The target is a TrkA-N domain protein from Eubacteriales: MKIIIVGCGRVGSKMAIELFNAGNDVCLIDRNPLAFDKLLSNFGGRIIVGSGTDEDVLIGAGIKEADALISVAKGDNTNIMVGQIAKFLYKLPKVVVRIVDPKSKKFYEEEIGLTCYCPTEVSCSSYIGLLEV

The starting binder is a 117-residue nanobody: QVQLQESGGGLVQAGGSLRLSCKASGISVDELDTTWYRQAPGKERELVALITENGSAYTVDSVKGRFTISRDNVQNTVYLEMNNLKPEDTAVYYCNALSEDEPGLYWGQGTQVTVSS

Predicted structure:
Amino acid sequence: MKIIIVGCGRVGSKMAIELFNAGNDVCLIDRNPLAFDKLLSNFGGRIIVGSGTDEDVLIGAGIKEADALISVAKGDNTNIMVGQIAKFLYKLPKVVVRIVDPKSKKFYEEEIGLTCYCPTEVSCSSYIGLLEV
Amino acid sequence: QVQLQESGGGLVQAGGSLRLSCKASGISVDELDTTWYRQAPGKERELVALITENGSAYTVDSVKGRFTISRDNVQNTVYLEMNNLKPEDTAVYYCNALSEDEPGLYWGQGTQVTVSS
Repeated sequence: MKIIIVGCGRVGSKMAIELFNAGNDVCLIDRNPLAFDKLLSNFGGRIIVGSGTDEDVLIGAGIKEADALISVAKGDNTNIMVGQIAKFLYKLPKVVVRIVDPKSKKFYEEEIGLTCYCPTEVSCSSYIGLLEV
Repeated sequence: QVQLQESGGGLVQAGGSLRLSCKASGISVDELDTTWYRQAPGKERELVALITENGSAYTVDSVKGRFTISRDNVQNTVYLEMNNLKPEDTAVYYCNALSEDEPGLYWGQGTQVTVSS
């Protein structure tokens, strides 16, 4: 698959390595060039320094031909905008975005139709489950 | 407090033009990612166009070539220019804005666009 990942934090870099090693065509985007220092020297995918909301950056990453986009940038607003661009403007078949704020996740999932992952909800449920309350 | 006010809607004949405005107060539009949505009666709200804070502008295929999103930093306003309007464009149009400096979901009240055949 052709996969674009926006955000080269802990999750983004790990997914990029795993998806590339699984035989996918992976392009990783982050606006901070130092974010790529975590990648092993053997990451064979493409990296692009730039904003995931910038059309030239997204076209350079191959969004017109991509099968999937995952946005795990630091800010929810960036992930929301990237997700809307990928899903509704470029109509990628698989788009997943991280949204940390549960209220924003609810709105963008239910009213706008983005596929959202909210680590706050998942972590909360997991911690409470471990307390058996 | 960030506020958005839509204006510029109205009744227009098919083939006509309108210019919608989304005026921001409390923040500069060049610090916002702004999206125009529309909602027709009995339909779900749908994305129409968006402009990012760095100036990238996008429109959905259904309005491509007819609608243009832009912003004016002097007037502190985001515009949606709508040309060659069709009856299927009839809807309430909403602007929405996102900002990292003042996190929150900001909406205007909506402006009605009615296109008669």

The site is mostly helical. The target's Ile80, Met81, Ile85, Phe88, Leu89, Phe107 and Tyr108 offer nonpolar surface, alongside polar Glu55, Asn77 and Gln84, and loop residues including Arg31, Thr53 and Lys91. Both chains are numbered sequentially, without an antibody scheme, and mutations always refer to the binder. Every structure and effect on binding here is computed, not measured. The starting nanobody is our first lead.

Q: If we make S56T/E100L, do we lose predicted affinity?

A: Yes, it falls. In CDR2, Ser56 hydrogen-bonds to the backbone of the target's Glu55; in CDR3, Glu100 rests against the target's Asn77. Neither replacement keeps a stable contact, and either loss could be responsible. We keep the starting sequence.

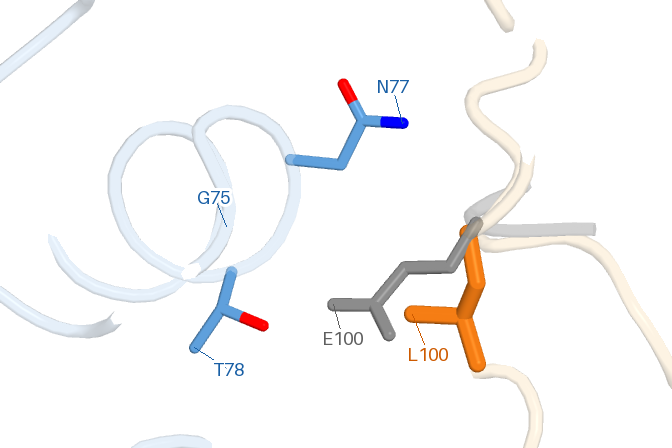
E100L near the target's Gly75, Asn77 and Thr78, with the old side chain gray, the new one orange and target residues blue. The close-ups each come from a single predicted structure, whose polar contacts are dashed; the text goes by what most predictions agree on, which may be fewer bonds.

Q: Could you say whether S56N/Y58V is a favourable change?

A: No, it is predicted to be unfavourable, so the lead stands. CDR2's Tyr58 hydrogen-bonds to the target backbone at Thr53 and Glu55, and lies against the target's Glu55, Ile85, Leu89 and Tyr90. The much smaller valine reaches only Leu89. Asn56 loses serine's hydrogen bond, and the salt bridge from binder Asp61 to target Lys91 also goes.

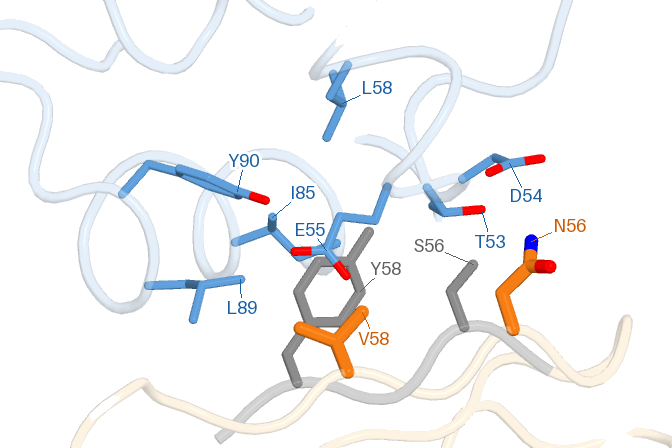
S56N/Y58V beside the target's Thr53, Glu55, Ile85, Leu89 and Tyr90.

Q: Does L98S improve predicted binding, or is it a liability?

A: Neither; it is about neutral, and we do not adopt it. CDR3's Leu98 touches the target's Asn77, Ile80 and Met81, while serine keeps only Asn77. Contacts come and go elsewhere, but do not clearly explain why giving up this nonpolar packing costs so little.

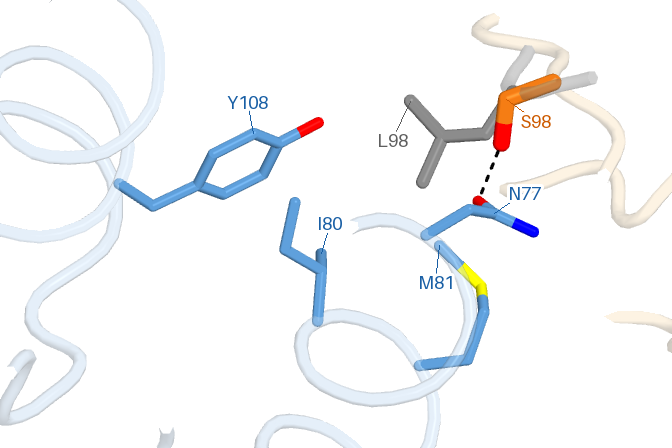
L98S with the target's Asn77, Ile80, Met81 and Tyr108.

Q: Is Y58K predicted to bind better, worse or the same as the current lead?

A: Worse, so we discard it. Lysine forms a salt bridge with the target's Glu55 and still touches Leu89, but loses the backbone hydrogen bonds and the contacts with Ile85 and Tyr90. An exposed charge pair seems a poor exchange for a broad aromatic ring.

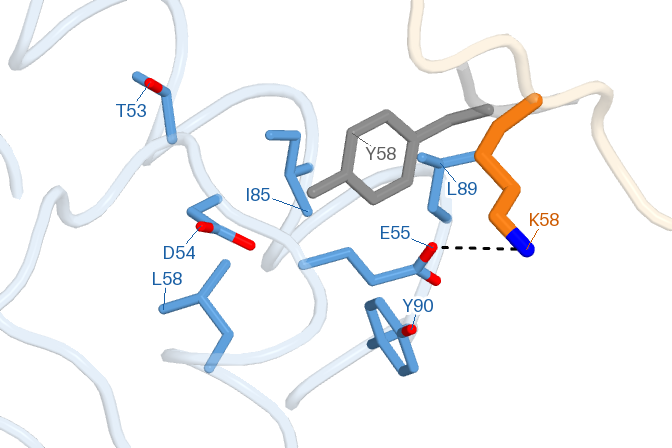
Y58K among the target's Thr53, Glu55, Ile85, Leu89 and Tyr90.

Q: Up, down or flat: where does Y58F/S99G take predicted binding?

A: Essentially flat, and the lead stays. Phenylalanine lacks tyrosine's hydroxyl and its hydrogen bonds, yet still covers the target's Glu55, Ile85 and Leu89. Compared with valine and lysine, this suggests that the ring's packing matters more than the hydroxyl. In CDR3, Gly99 keeps serine's hydrogen bond to the target's Asn77, which uses the binder's backbone.

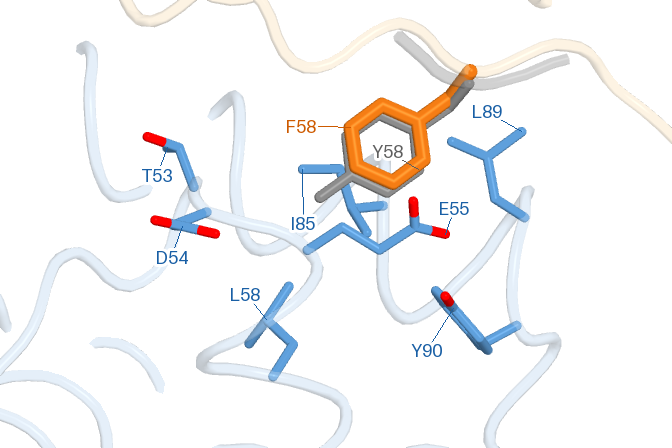
Y58F against the target's Glu55, Ile85, Leu89 and Tyr90.

Q: If we make D33F/S99A, does predicted affinity drop?

A: No, it rises, and this variant becomes the current lead. CDR1's Asp33 touches only the target's Met81, whereas phenylalanine spreads across Met81, Gln84 and Ile85. A ring plausibly suits this largely nonpolar helix face better than a carboxylate, though the mutation is not tested alone. Ala99 preserves the backbone bond to target Asn77.

Other contacts rearrange too. The binder's Glu100 gains a salt bridge with target Arg31, Glu102 bonds through its backbone to target Asn77, and Tyr58 now lies against target Phe88.

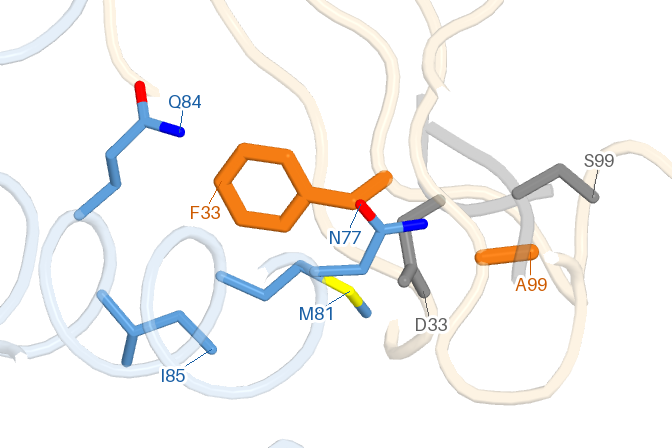
D33F/S99A with the target's Asn77, Met81, Gln84 and Ile85.

Q: Would you expect N54Q/Y58H to be favourable for binding?

A: No, the prediction is unfavourable, and both mutations are dropped. CDR2's Asn54 sits against the target's Glu55, but the longer glutamine only grazes target Thr53. His58 trades tyrosine's contact with target Phe88 for a hydrogen bond to Glu55 and a contact with Leu89. A smaller, more polar ring may fit less well, although position 54 could equally be the cause.

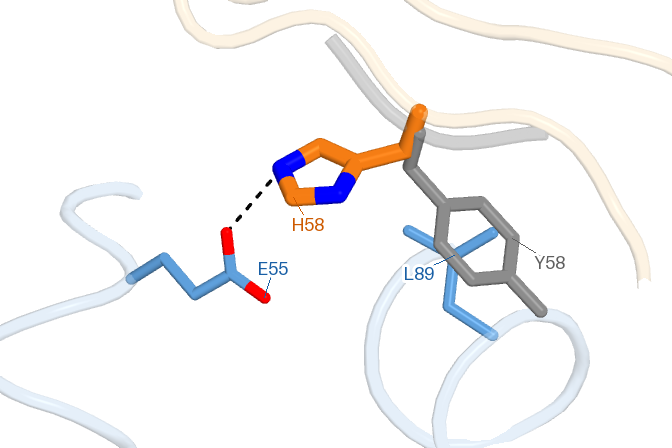
Y58H near the target's Glu55 and Leu89, with the old binder laid onto the new pose.

Q: Does L50E/E100G help modelled binding, or is it a liability?

A: It is a severe liability, and the lead is unchanged. The variant cannot be placed reliably on the target, so we can reason only from the old contacts. Glu100 forms a salt bridge with the target's Arg31 and hydrogen-bonds to its Ser51, Thr53 and Thr78; glycine has no side chain to do this. CDR2's Leu50 only brushes the target's Gln84 and Phe88, but glutamate could put a poorly solvated charge there.

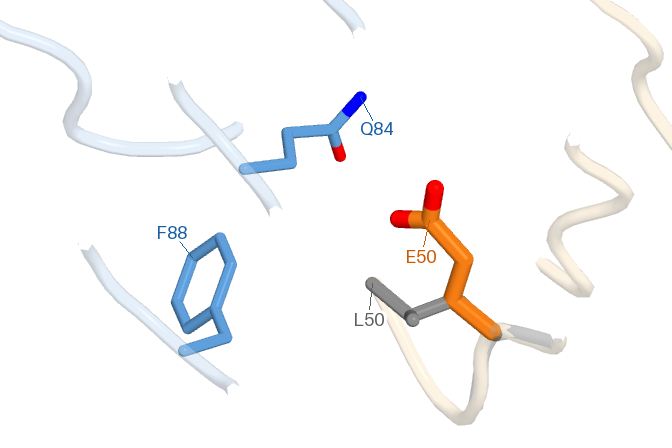
L50E near the target's Gln84 and Phe88, with the variant laid onto the earlier design's pose.

Q: Against the current lead, is L98V/G104N better, worse or the same in predicted binding?

A: Worse, so neither mutation is kept. Valine at 98 retains the target's Met81 but swaps Ile80 for Asn77. In CDR3, Asn104 keeps glycine's backbone bond to target Asn77. Since serine at 98 was tolerated earlier, lost packing is an incomplete explanation. Valine's branching or the loss of glycine's flexibility might strain the loop.

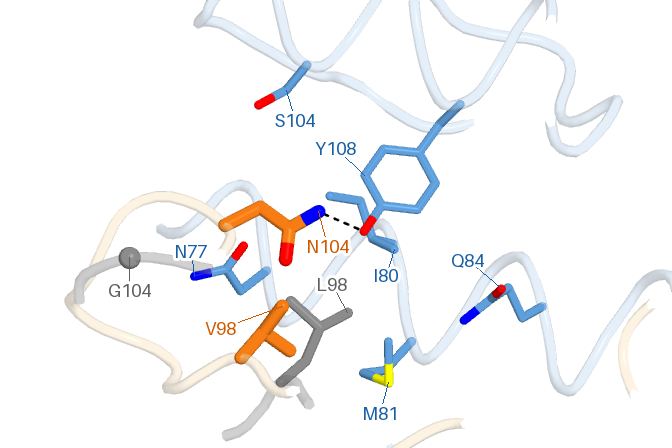
L98V/G104N near the target's Asn77, Ile80, Met81, Ser104 and Tyr108.

Q: Does S56I send predicted binding up, down or leave it flat?

A: Down, and serine stays. In the current lead, Ser56 hydrogen-bonds to the target's Glu55 and touches Leu89. Isoleucine cannot make that bond and instead meets the target's acidic Asp54. Threonine and asparagine also lost the Glu55 bond, so serine's small size and hydroxyl probably both count.

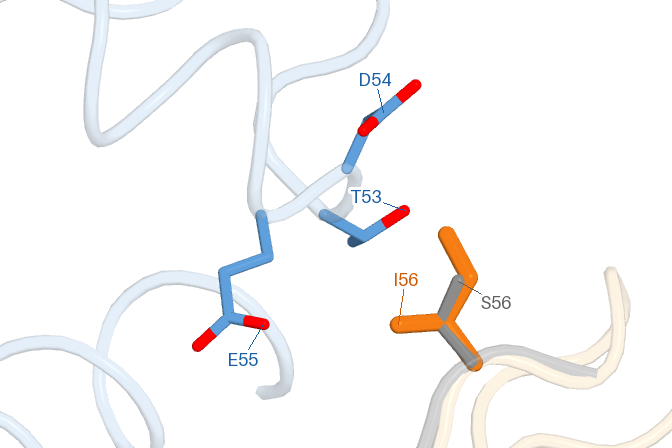
S56I near the target's Thr53, Asp54 and Glu55, with the old binder laid onto the new pose.

Q: If we make T52F/L105K, do we give up predicted affinity?

A: Yes, a great deal, so we keep the lead. CDR2's Thr52 hydrogen-bonds to the target's Glu55, while phenylalanine loses that bond and lies against Ile85 and Leu89. In CDR3, Lys105 keeps leucine's contact with target Tyr108 and adds hydrogen bonds to target Asn77 and Ser104. The new contacts may not repay the lost Glu55 bond, but we cannot separate the two mutations.

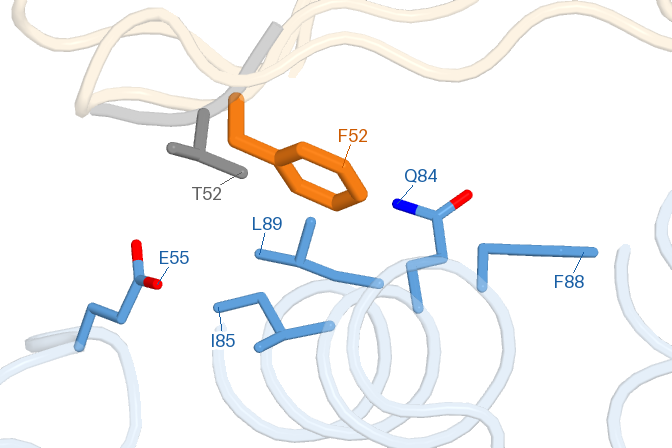
T52F with the target's Glu55, Gln84, Ile85, Phe88 and Leu89.

Q: Can you say whether A99S/E102Y is favourable for binding?

A: Yes, it is predicted to be favourable, and it becomes the current lead. Both CDR3 positions hydrogen-bond to the target's Asn77 through their backbones, before and after. The contacts therefore do not explain the gain; a change in loop shape or charge is possible.

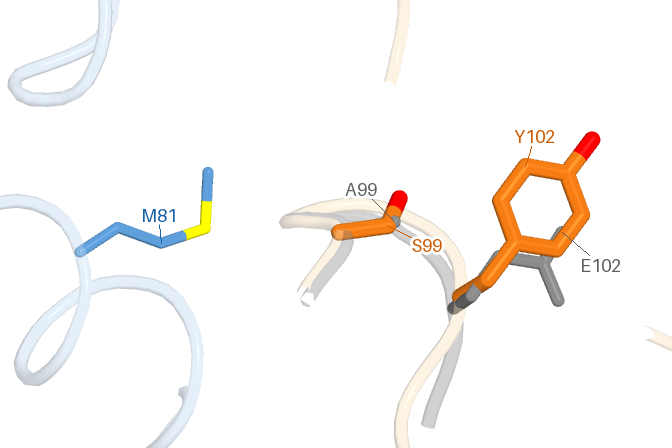
A99S/E102Y with the target's Met81.

Q: Is L105D an improvement in predicted binding, or a liability?

A: An improvement, and we carry it forward. Leu105 only grazes the target's Tyr108, and aspartate makes no lasting contact, while the binder's Leu98 gains one with target Asn77. The benefit may be indirect, with a water-friendly side chain letting CDR3 settle differently.

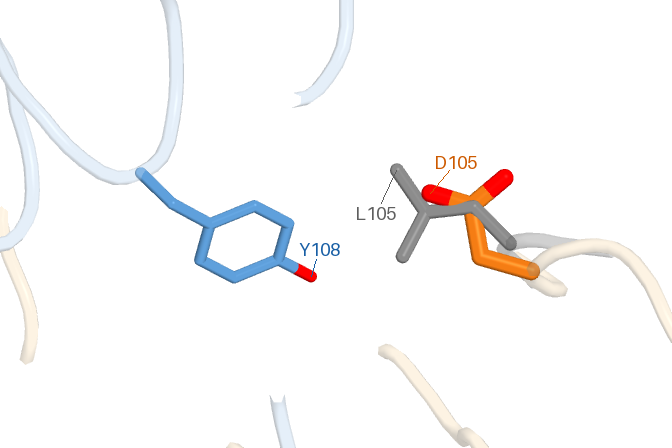
L105D near the target's Tyr108.

Q: Is E100D/Y102T expected to bind better, worse or the same as the current lead?

A: Worse, so the lead holds. Aspartate, one carbon shorter than glutamate, keeps the salt bridge to the target's Arg31 and the hydrogen bond to Thr78, but loses those to Ser51 and Thr53. The binder's Glu53 and Asn54 each lose a hydrogen bond too. Thr102 preserves the backbone bond to target Asn77, making the shorter reach at 100 the likelier, though unproven, cause.

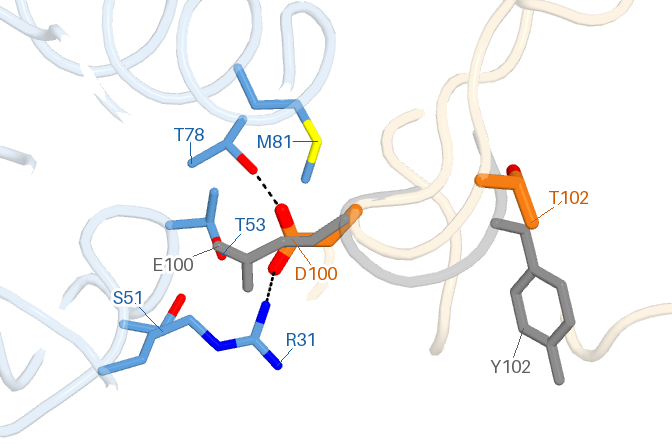
E100D/Y102T with the target's Arg31, Ser51, Thr53, Thr78 and Met81.

Q: Up, down or flat: how does E53T/S99N affect predicted binding?

A: Up, and it becomes the current lead. CDR2's Glu53 hydrogen-bonds to the target's Thr53 and touches its Met81; threonine makes only faint contact with either. Asn99 keeps the backbone bond to target Asn77, and the binder's Glu100 gains packing against target Thr53. Removing a nearby negative charge may help Glu100 settle, though neither mutation is isolated.

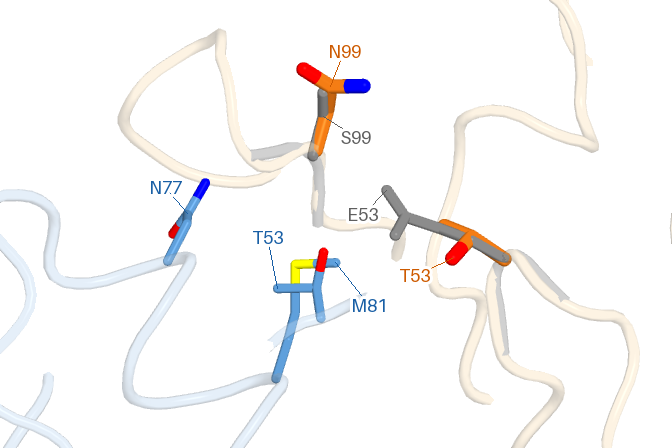
E53T/S99N with the target's Thr53, Asn77 and Met81.

That variant is the best overall. It carries D33F/E53T/S99N/E102Y/L105D, has a confidently modelled interface, and is predicted to bind far better than the start.

Its sequence is: QVQLQESGGGLVQAGGSLRLSCKASGISVDELFTTWYRQAPGKERELVALITTNGSAYTVDSVKGRFTISRDNVQNTVYLEMNNLKPEDTAVYYCNALNEDYPGDYWGQGTQVTVSS

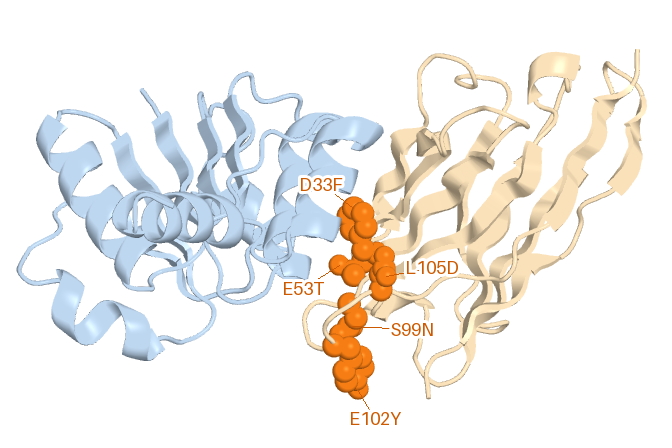
The whole final complex, with the target pale blue, the binder pale orange and side chains that differ from the start as orange spheres.

The predictions favour a binder that covers the target's nonpolar helix face with aromatic rings: Phe33 over Met81, Gln84 and Ile85, and Tyr58 against Phe88. Binder Leu98 adds packing on Ile80 and Met81, though serine was tolerated there in the starting design.

Around that face, they favour well-fitted polar groups. Small hydroxyl side chains at binder positions 52 and 56 bond to the target's Glu55, and a glutamate at 100 reaches the target's Arg31, Ser51, Thr53 and Thr78. The target's Asn77 is held by the binder's backbone at 99, 102 and 104, with a range of side chains accepted at 99. At 105, aspartate is preferred to leucine despite making no steady contact.

The predictions argue most directly against isoleucine at 56 and lysine at 58. With less certainty, because these mutations came in pairs, they also discourage bulk at 52, a negative charge at 50, valine or histidine at 58, and replacing Glu100 or Gly104.